# Mutating a minibinder against a Paenibacillus carboxymuconolactone decarboxylase family protein

The target is a carboxymuconolactone decarboxylase family protein from an unclassified Paenibacillus.

Target sequence: METRFIMGKVFPKGYAAVGNLYKVATESSIEMTLQELMYIRASQINKCAFCIDGHTKKARAYGETEQRIYALSAWEDSNLFTEKEKAALALTESITLINKEQLPDSVYREVEKHFSQEEIAELIMAAIMINTFNRVAIATRLIP

Starting binder: NIEEMKKAFLEKAEKQGATSMDEAKKIAKEVIKKYLGSDDSEKALRRLMNAFHLQRMMNGKGFK

Predicted structure:
Amino acid sequence: METRFIMGKVFPKGYAAVGNLYKVATESSIEMTLQELMYIRASQINKCAFCIDGHTKKARAYGETEQRIYALSAWEDSNLFTEKEKAALALTESITLINKEQLPDSVYREVEKHFSQEEIAELIMAAIMINTFNRVAIATRLIP
Amino acid sequence: NIEEMKKAFLEKAEKQGATSMDEAKKIAKEVIKKYLGSDDSEKALRRLMNAFHLQRMMNGKGFK
């Protein structure tokens, strides 16, 4: 498998717009450990190996454990994640799999228990951001 | 300011050929200490490391 092209070289203005979304999302008030869990989970669902490699390495550098990463694909049935983390992960899955159930009220109400409206907006944009990067990486066949 | 510190960090990381999170983190702490007087700002470190990650992605590269 070979990389098709490098988006930043072929369409720099377009990729710069995605880069700005990355900056805004990662500089939000959401804890970086939680953001990386969201990014790994979305990347798993989308099967983006490039993004999984980058975000698991970044999460580990910030102190995330291997055990939590291994269990992340089964986060619902685990005591390794807090209720706040589970709410954000459920939101992430709903945004990633948007065509299945959209964002159900039950998922949104659970997020409201742990996050302010501004934080919820930041979570939504973080989930959109990672899905955008997953799509660029997959479409251009970026390799870890 | 944070934007000047970020630019200095990215230039230093590029000049030194940093390709891993560990290499970038060492450089980031040096730059933070130079600009802020100590290297213990977790917020500054996160911003510099995110900038490093973005720069790698923009060039189609991961971490080594």
């Amino acid at each position: 498998m070979e990389t098709r092209f490098i988006m930043g070289k072929v369409f720099p203005k377009g990729y710069a717009a995605v880069g700005n979304l990355y900056k805004v999302a990662t500089e939000s008030s959401i804890e970086m450990t939680l953001q990386e869990l969201m990014y790994i989970r979305a990347s798993q669902i989308n099967k983006c190996a490039f993004c999984i490699d980058g975000h698991t390495k970044k999460a580990r550098a910030y102190g995330e454990t291997e055990q939590r990463i291994y269990a992340l694909s089964a986060w619902e049935d685990s005591n390794l994640f807090t209720e706040k983390e589970k709410a954000a992960l459920a939101l992430t899955e709903s945004i990633t799999l948007i065509n299945k159930e959209q964002l159900p009220d039950s998922v949104y109400r659970e997020v409201e228990k742990h996050f302010s409206q501004e934080e919820i907006a930041e979570l939504i944009m973080a989930a959109i951001m990672i899905n955008t990067f997953n799509r660029v990486a997959i479409a251009t066949r970026l390799i870890p | 300011n944070i934007e000047e510190m970020k630019k200095a960090f990215l230039e230093k990381a590029e000049k030194q050929g940093a390709t891993s999170m560990d290499e970038a983190k060492k450089i980031a702490k040096e730059v933070i200490k130079k600009y802020l007087g100590s290297d213990d700002s977790e917020k500054a470190l996160r911003r510099l490391m995110n900038a490093f990650h973005l720069q790698r992605m923009m060039n189609g590269k991961g971490f080594k």

Every structure and effect described here is predicted, and none rests on a binding measurement.

## Round 1: E3K + M49R + N59H

Q: How does E3K + M49R + N59H compare with the starting parent sequence?

A: The predicted effect is strongly negative, and no reliable complex emerges. Binder E3 forms a salt bridge with target K23, which lysine could instead repel, and binder M49 rests against target Y62. Binder N59 only grazes the target. No single mutation can be blamed.

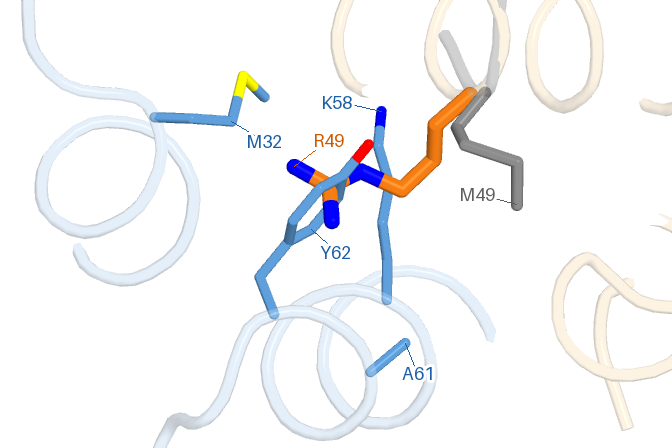
M49R overlaid on the parent's pose near target K58 and Y62, with the old side chain gray, the new one orange and target residues blue. The close-ups each come from a single predicted structure, whose polar contacts are dashed; the discussion ignores those that don't recur across predictions.

## Round 2: K6H + N59P + K64E

Q: What does K6H + N59P + K64E do?

A: The variant is expected to be a much weaker binder, with no dependable placement. K6H removes a like charge near target K23, and binder positions 59 and 64 make little contact. Proline may distort the binder's third helix, which carries most of the interface.

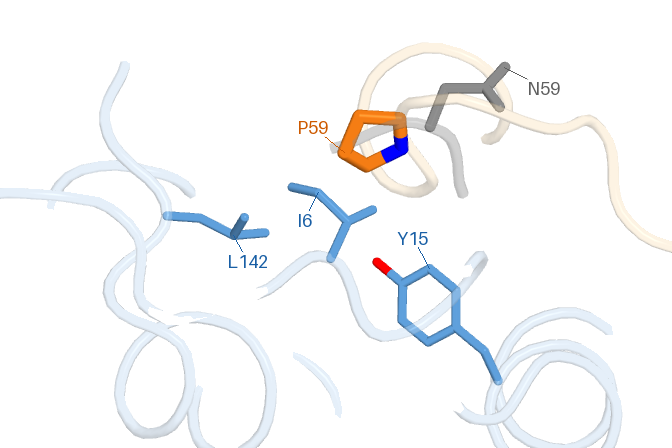
N59P near target I6, Y15 and L142.

## Round 3: R46Q + R47V + N50D + K64S

Q: How does R46Q + R47V + N50D + K64S fare?

A: Its predicted effect is negative. Binder D50 trades a hydrogen bond to target K58 for a salt bridge and bonds to target Y62, but leaves target T26. Binder Q46 adds packing on that tyrosine, while V47 and S64 draw away from the target. A new salt bridge does not guarantee a gain.

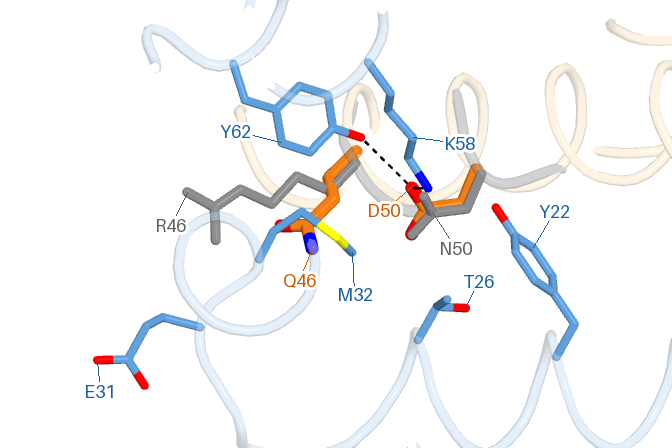
N50D and R46Q near target T26, M32, K58 and Y62.

## Round 4: R47M + G60L + F63L + K64F

Q: What follows from R47M + G60L + F63L + K64F?

A: A far weaker binder is expected, and its position is uncertain. In the parent sequence, F63 lies against target G54 and K57. Leucine may cover that patch poorly, or replacing G60 may restrict the binder's tail.

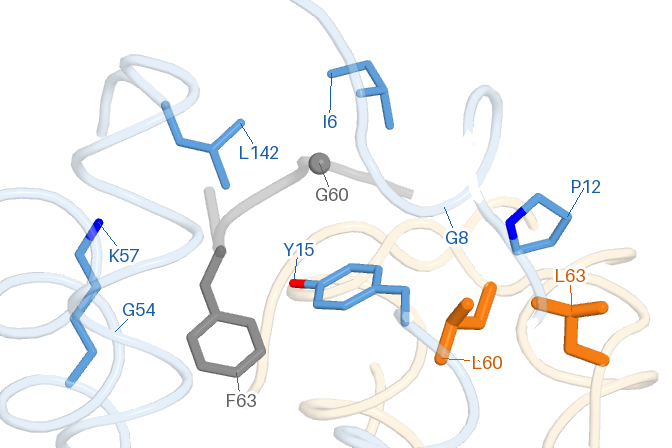
F63L and G60L overlaid on the parent's pose near target Y15, G54 and K57.

## Round 5: E3D + R46K + M58Q + G60M

Q: Does E3D + R46K + M58Q + G60M help or hurt?

A: The predicted effect is sharply negative, leaving no trustworthy pose. E3D and R46K keep their charges but shorten the reach toward target K23 and M32. M58Q puts a polar group against target Y15, and the tail again loses its glycine. Any of these could contribute.

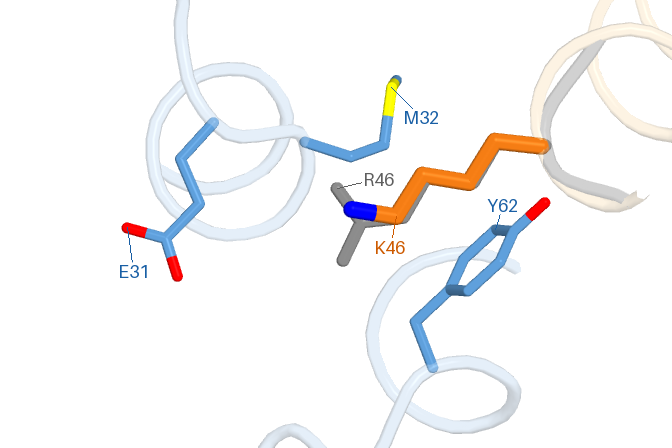
R46K overlaid on the parent's pose near target E31, M32 and Y62.

## Round 6: R47L

Q: What does R47L do alone?

A: The predicted effect is neutral, so the parent sequence stays. Arginine packs against target E27, whereas leucine only brushes it, suggesting that this contact and the positive charge add little.

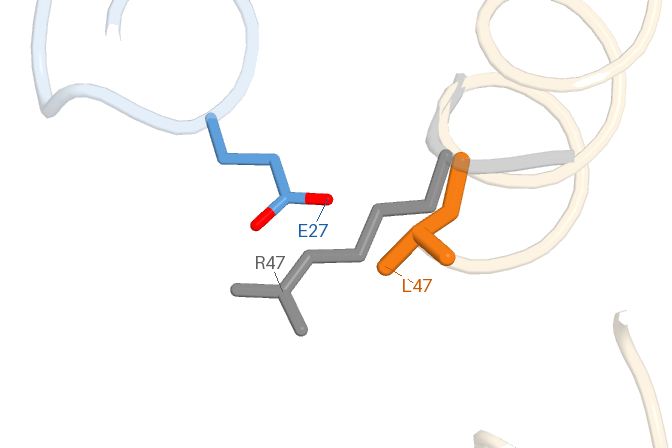
R47L beside target E27.

## Round 7: F9M + K15E + M49H + H53F

Q: What comes of F9M + K15E + M49H + H53F?

A: This variant is expected to be a stronger binder and becomes the parent sequence. Binder H49 keeps the packing on target Y62 and adds a hydrogen bond to it. Binder F53 gives up histidine's hydrogen bonds to target Y22 and K58 but packs against both, as well as G54 and H55, a surface that may suit a nonpolar ring.

Elsewhere, binder K25 bonds to the backbone of target A61, and the salt bridge from binder E3 disappears. Binder positions 9 and 15 make no lasting target contact. The four mutations share the credit.

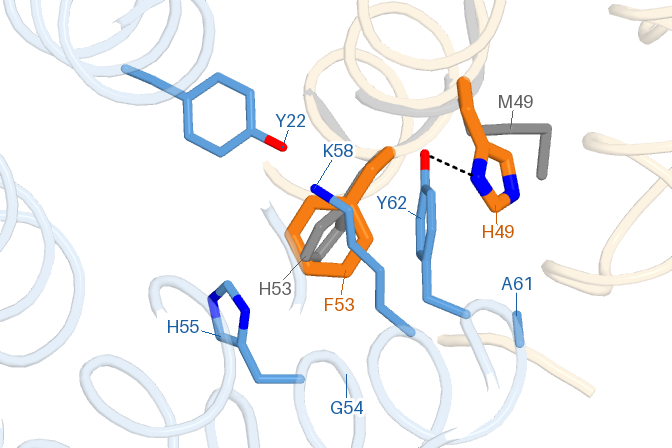
H53F and M49H near target Y22, G54, H55, K58 and Y62.

## Round 8: A51S

Q: How does the new parent sequence respond to A51S?

A: The predicted effect is strongly negative, with no convincing complex. Binder A51 has no steady target contact, so contacts do not explain this. Serine is more polar and less helix-friendly, and may unsettle the third helix.

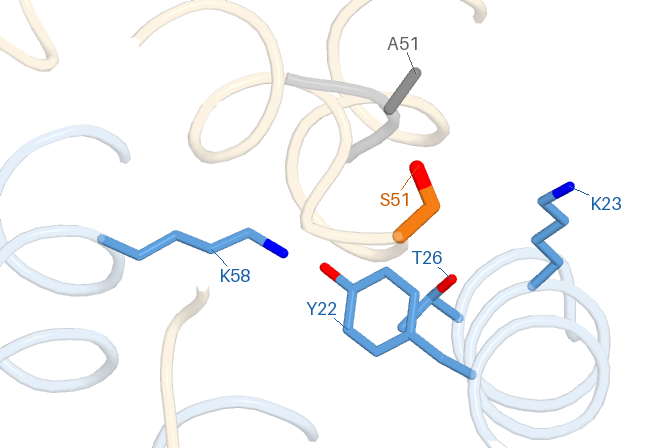
A51S overlaid on the parent's pose near target Y22, K23 and T26.

## Round 9: H49M + G62P + K64R

Q: Where does H49M + G62P + K64R leave the design?

A: Predicted binding is about unchanged, and the mutations are dropped. Binder M49 packs on target Y62 without the hydrogen bond, while binder P62 meets target P144 and binder N50 bonds to target Y22 through a backbone group. Either the lost bond matters little or the gains offset it.

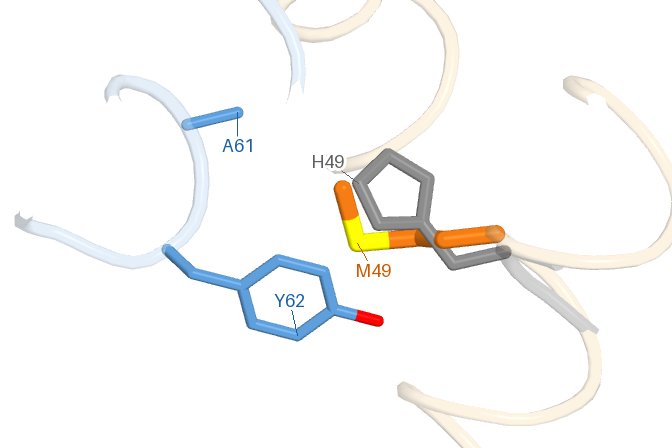
H49M beside target A61 and Y62.

## Round 10: F63A

Q: What happens with F63A?

A: A much weaker binder is expected, with no reliable pose. Binder F63 packs on target G54 and makes a backbone hydrogen bond with target K57. Glycine leaves room for a ring to lie close, and losing that ring probably unmoors the tail.

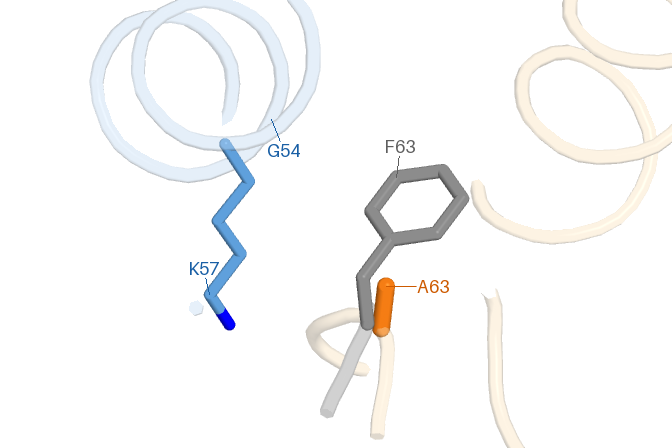
F63A beside target G54 and K57.

## Round 11: N50W + L54M + F63Y

Q: How does N50W + L54M + F63Y perform?

A: Its predicted effect is heavily negative, and the binder finds no clear placement. Tryptophan may be too bulky where binder N50 bonds to target K58. The other mutations alter packing on target Y22 and G54, so the cause is unresolved.

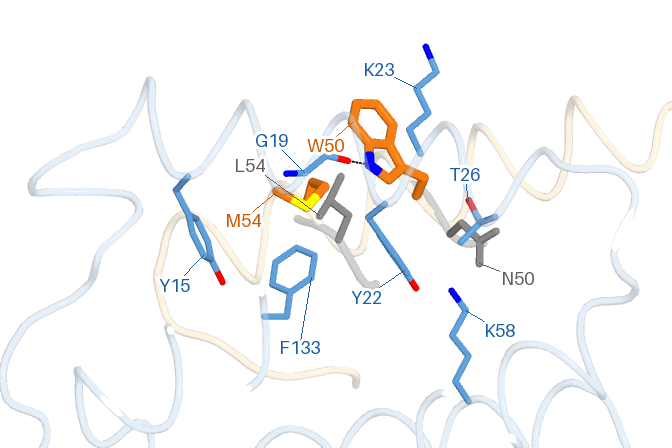
N50W and L54M near target Y22, T26, K58 and F133.

## Round 12: F53A

Q: What is the effect of F53A?

A: The variant is expected to be a far weaker binder, lacking a credible pose. Binder F53 nestles among target Y22, G54, H55 and K58. Alanine probably leaves a gap that either ring, histidine or phenylalanine, fills.

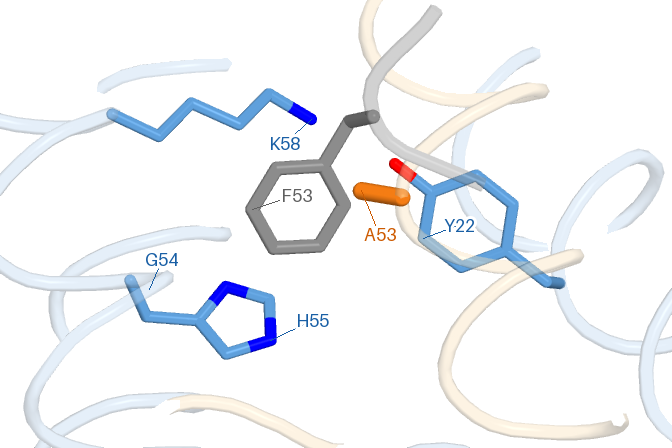
F53A overlaid on the parent's pose near target Y22, G54, H55 and K58.

## Round 13: L54V

Q: How does L54V compare with the parent sequence?

A: The predicted effect is positive, and the mutation is carried forward. Leucine touches target G19, Y22, K23 and F133, while valine keeps only Y22. However, binder N50 gains a hydrogen bond to target T26, binder M57 reaches target Y22, and binder M21 meets target A61. The smaller side chain may let the helices settle better in this particular sequence.

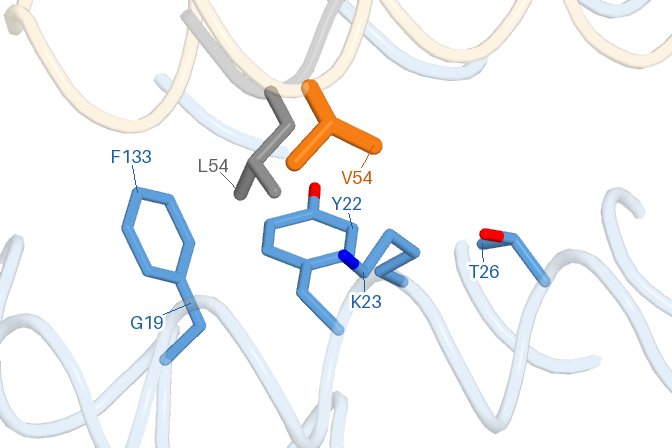
L54V near target G19, Y22, K23 and F133.

## Round 14: A51S + F52W + V54L

Q: What does A51S + F52W + V54L bring?

A: The predicted effect is strongly negative, and no dependable complex forms. V54L undoes the last gain, beside target Y22, and binder positions 51 and 52 have no steady target contact in the parent sequence. A51S is a plausible cause, given round 8.

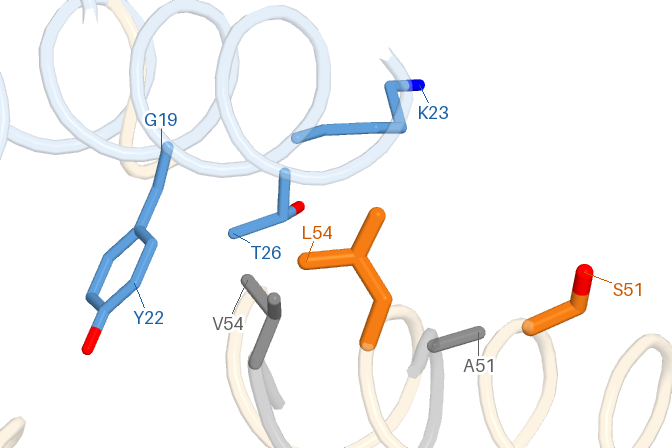
V54L and A51S overlaid on the parent's pose near target Y22 and K23.

## Round 15: N1S

Q: Does N1S change anything?

A: Its predicted effect is neutral, and it is not kept. Neither residue at the binder's tip holds a contact with the target.

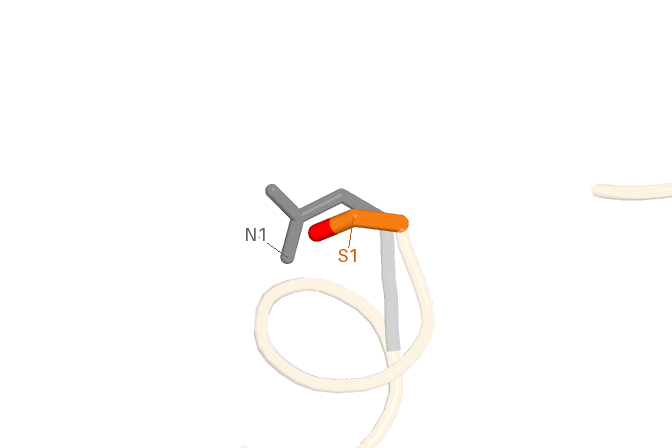
N1S, with no target residue close enough to draw.

## Round 16: R47L + F52W + V54L

Q: How does R47L + F52W + V54L fare?

A: It is expected to be a stronger binder and becomes the parent sequence. Binder L47 packs on target E27, binder L54 covers target Y22 and K23, and binder M21 gains target K57. Binder W52 makes no steady target contact and might act through the fold.

R47L was neutral earlier and valine had beaten leucine, so context seems to matter, though no mutation is isolated. The contrast with round 14 further implicates A51S.

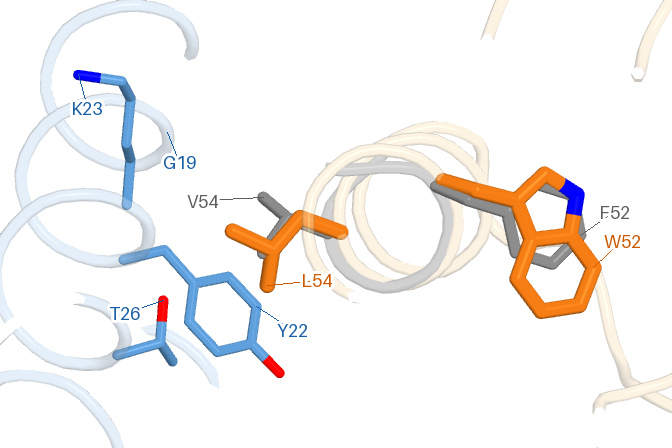
V54L and F52W near target G19, Y22, K23 and T26.

## Round 17: E42K + N50L + K61Y

Q: What results from E42K + N50L + K61Y?

A: A far weaker binder is expected, with its placement in doubt. Leucine cannot reproduce the hydrogen bonds from binder N50 to target T26 and K58. That is a likely cost, although the mutations at the lightly touching binder positions 42 and 61 may contribute.

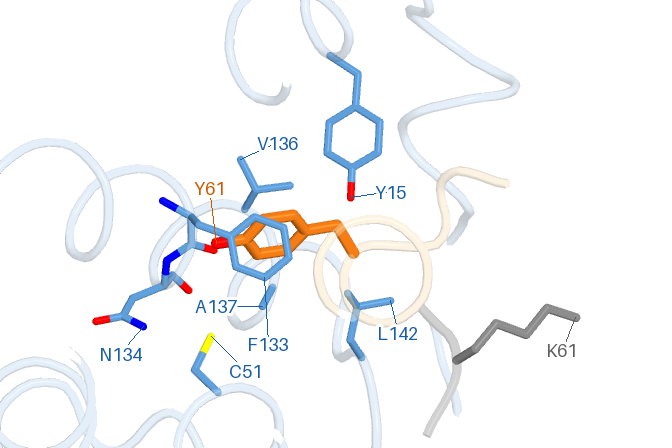
K61Y overlaid on the parent's pose near target Y15, F133 and L142.

## Round 18: M9A + E15K + K34A + H49M

Q: What does M9A + E15K + K34A + H49M do?

A: The predicted effect is strongly negative. Binder M49 barely reaches target Y62, and binder K25 loses target A61 and Y62, outweighing, it seems, new packing on target G19 and Y22. Since H49M was tolerated in round 9, the other mutations, none in steady target contact, may disturb the binder's fold.

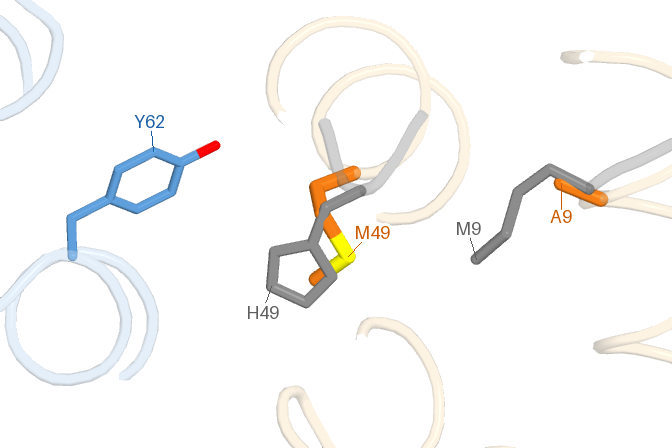
H49M and M9A, with target Y62.

## The resulting design

The best design comes from round 16 and is expected to be a much stronger binder than the start, with a confidently modelled interface. It carries F9M + K15E + R47L + M49H + F52W + H53F.

Final binder: NIEEMKKAMLEKAEEQGATSMDEAKKIAKEVIKKYLGSDDSEKALRLLHNAWFLQRMMNGKGFK

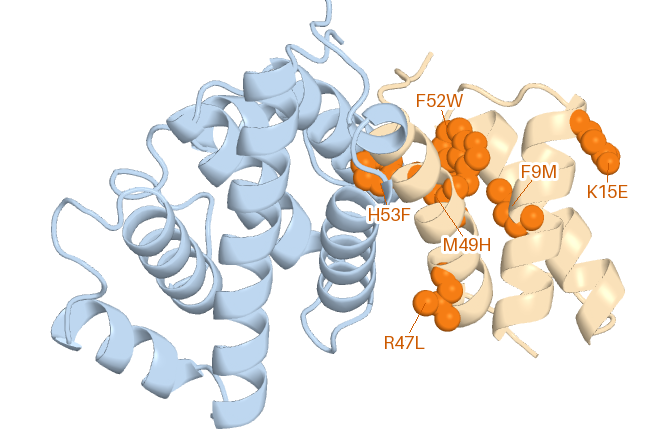
The final complex, with the target pale blue, the binder pale orange and side chains that differ from the start as orange spheres.

## What this target wants

The predictions favor aromatic rings at binder positions 53 and 63, both against target G54, with the former also on target H55 and K58. Nonpolar side chains fill out the interface: leucine or valine at 54 on target Y22, methionine at 57 and 58 toward target F133, and methionine at 21 on target K57, K58 and A61.

Among polar contacts, they favor asparagine at binder position 50 for target T26 and K58, and histidine at 49 for target Y62, though methionine can serve there. Binder K25 and R46 flank that same tyrosine, while position 47 accepts arginine or leucine.

The clearest mutations to avoid are F53A, F63A and A51S, each strongly negative alone in the predictions. Replacing binder N50, N59 or G60 also looks risky, but that evidence comes only from combined mutations.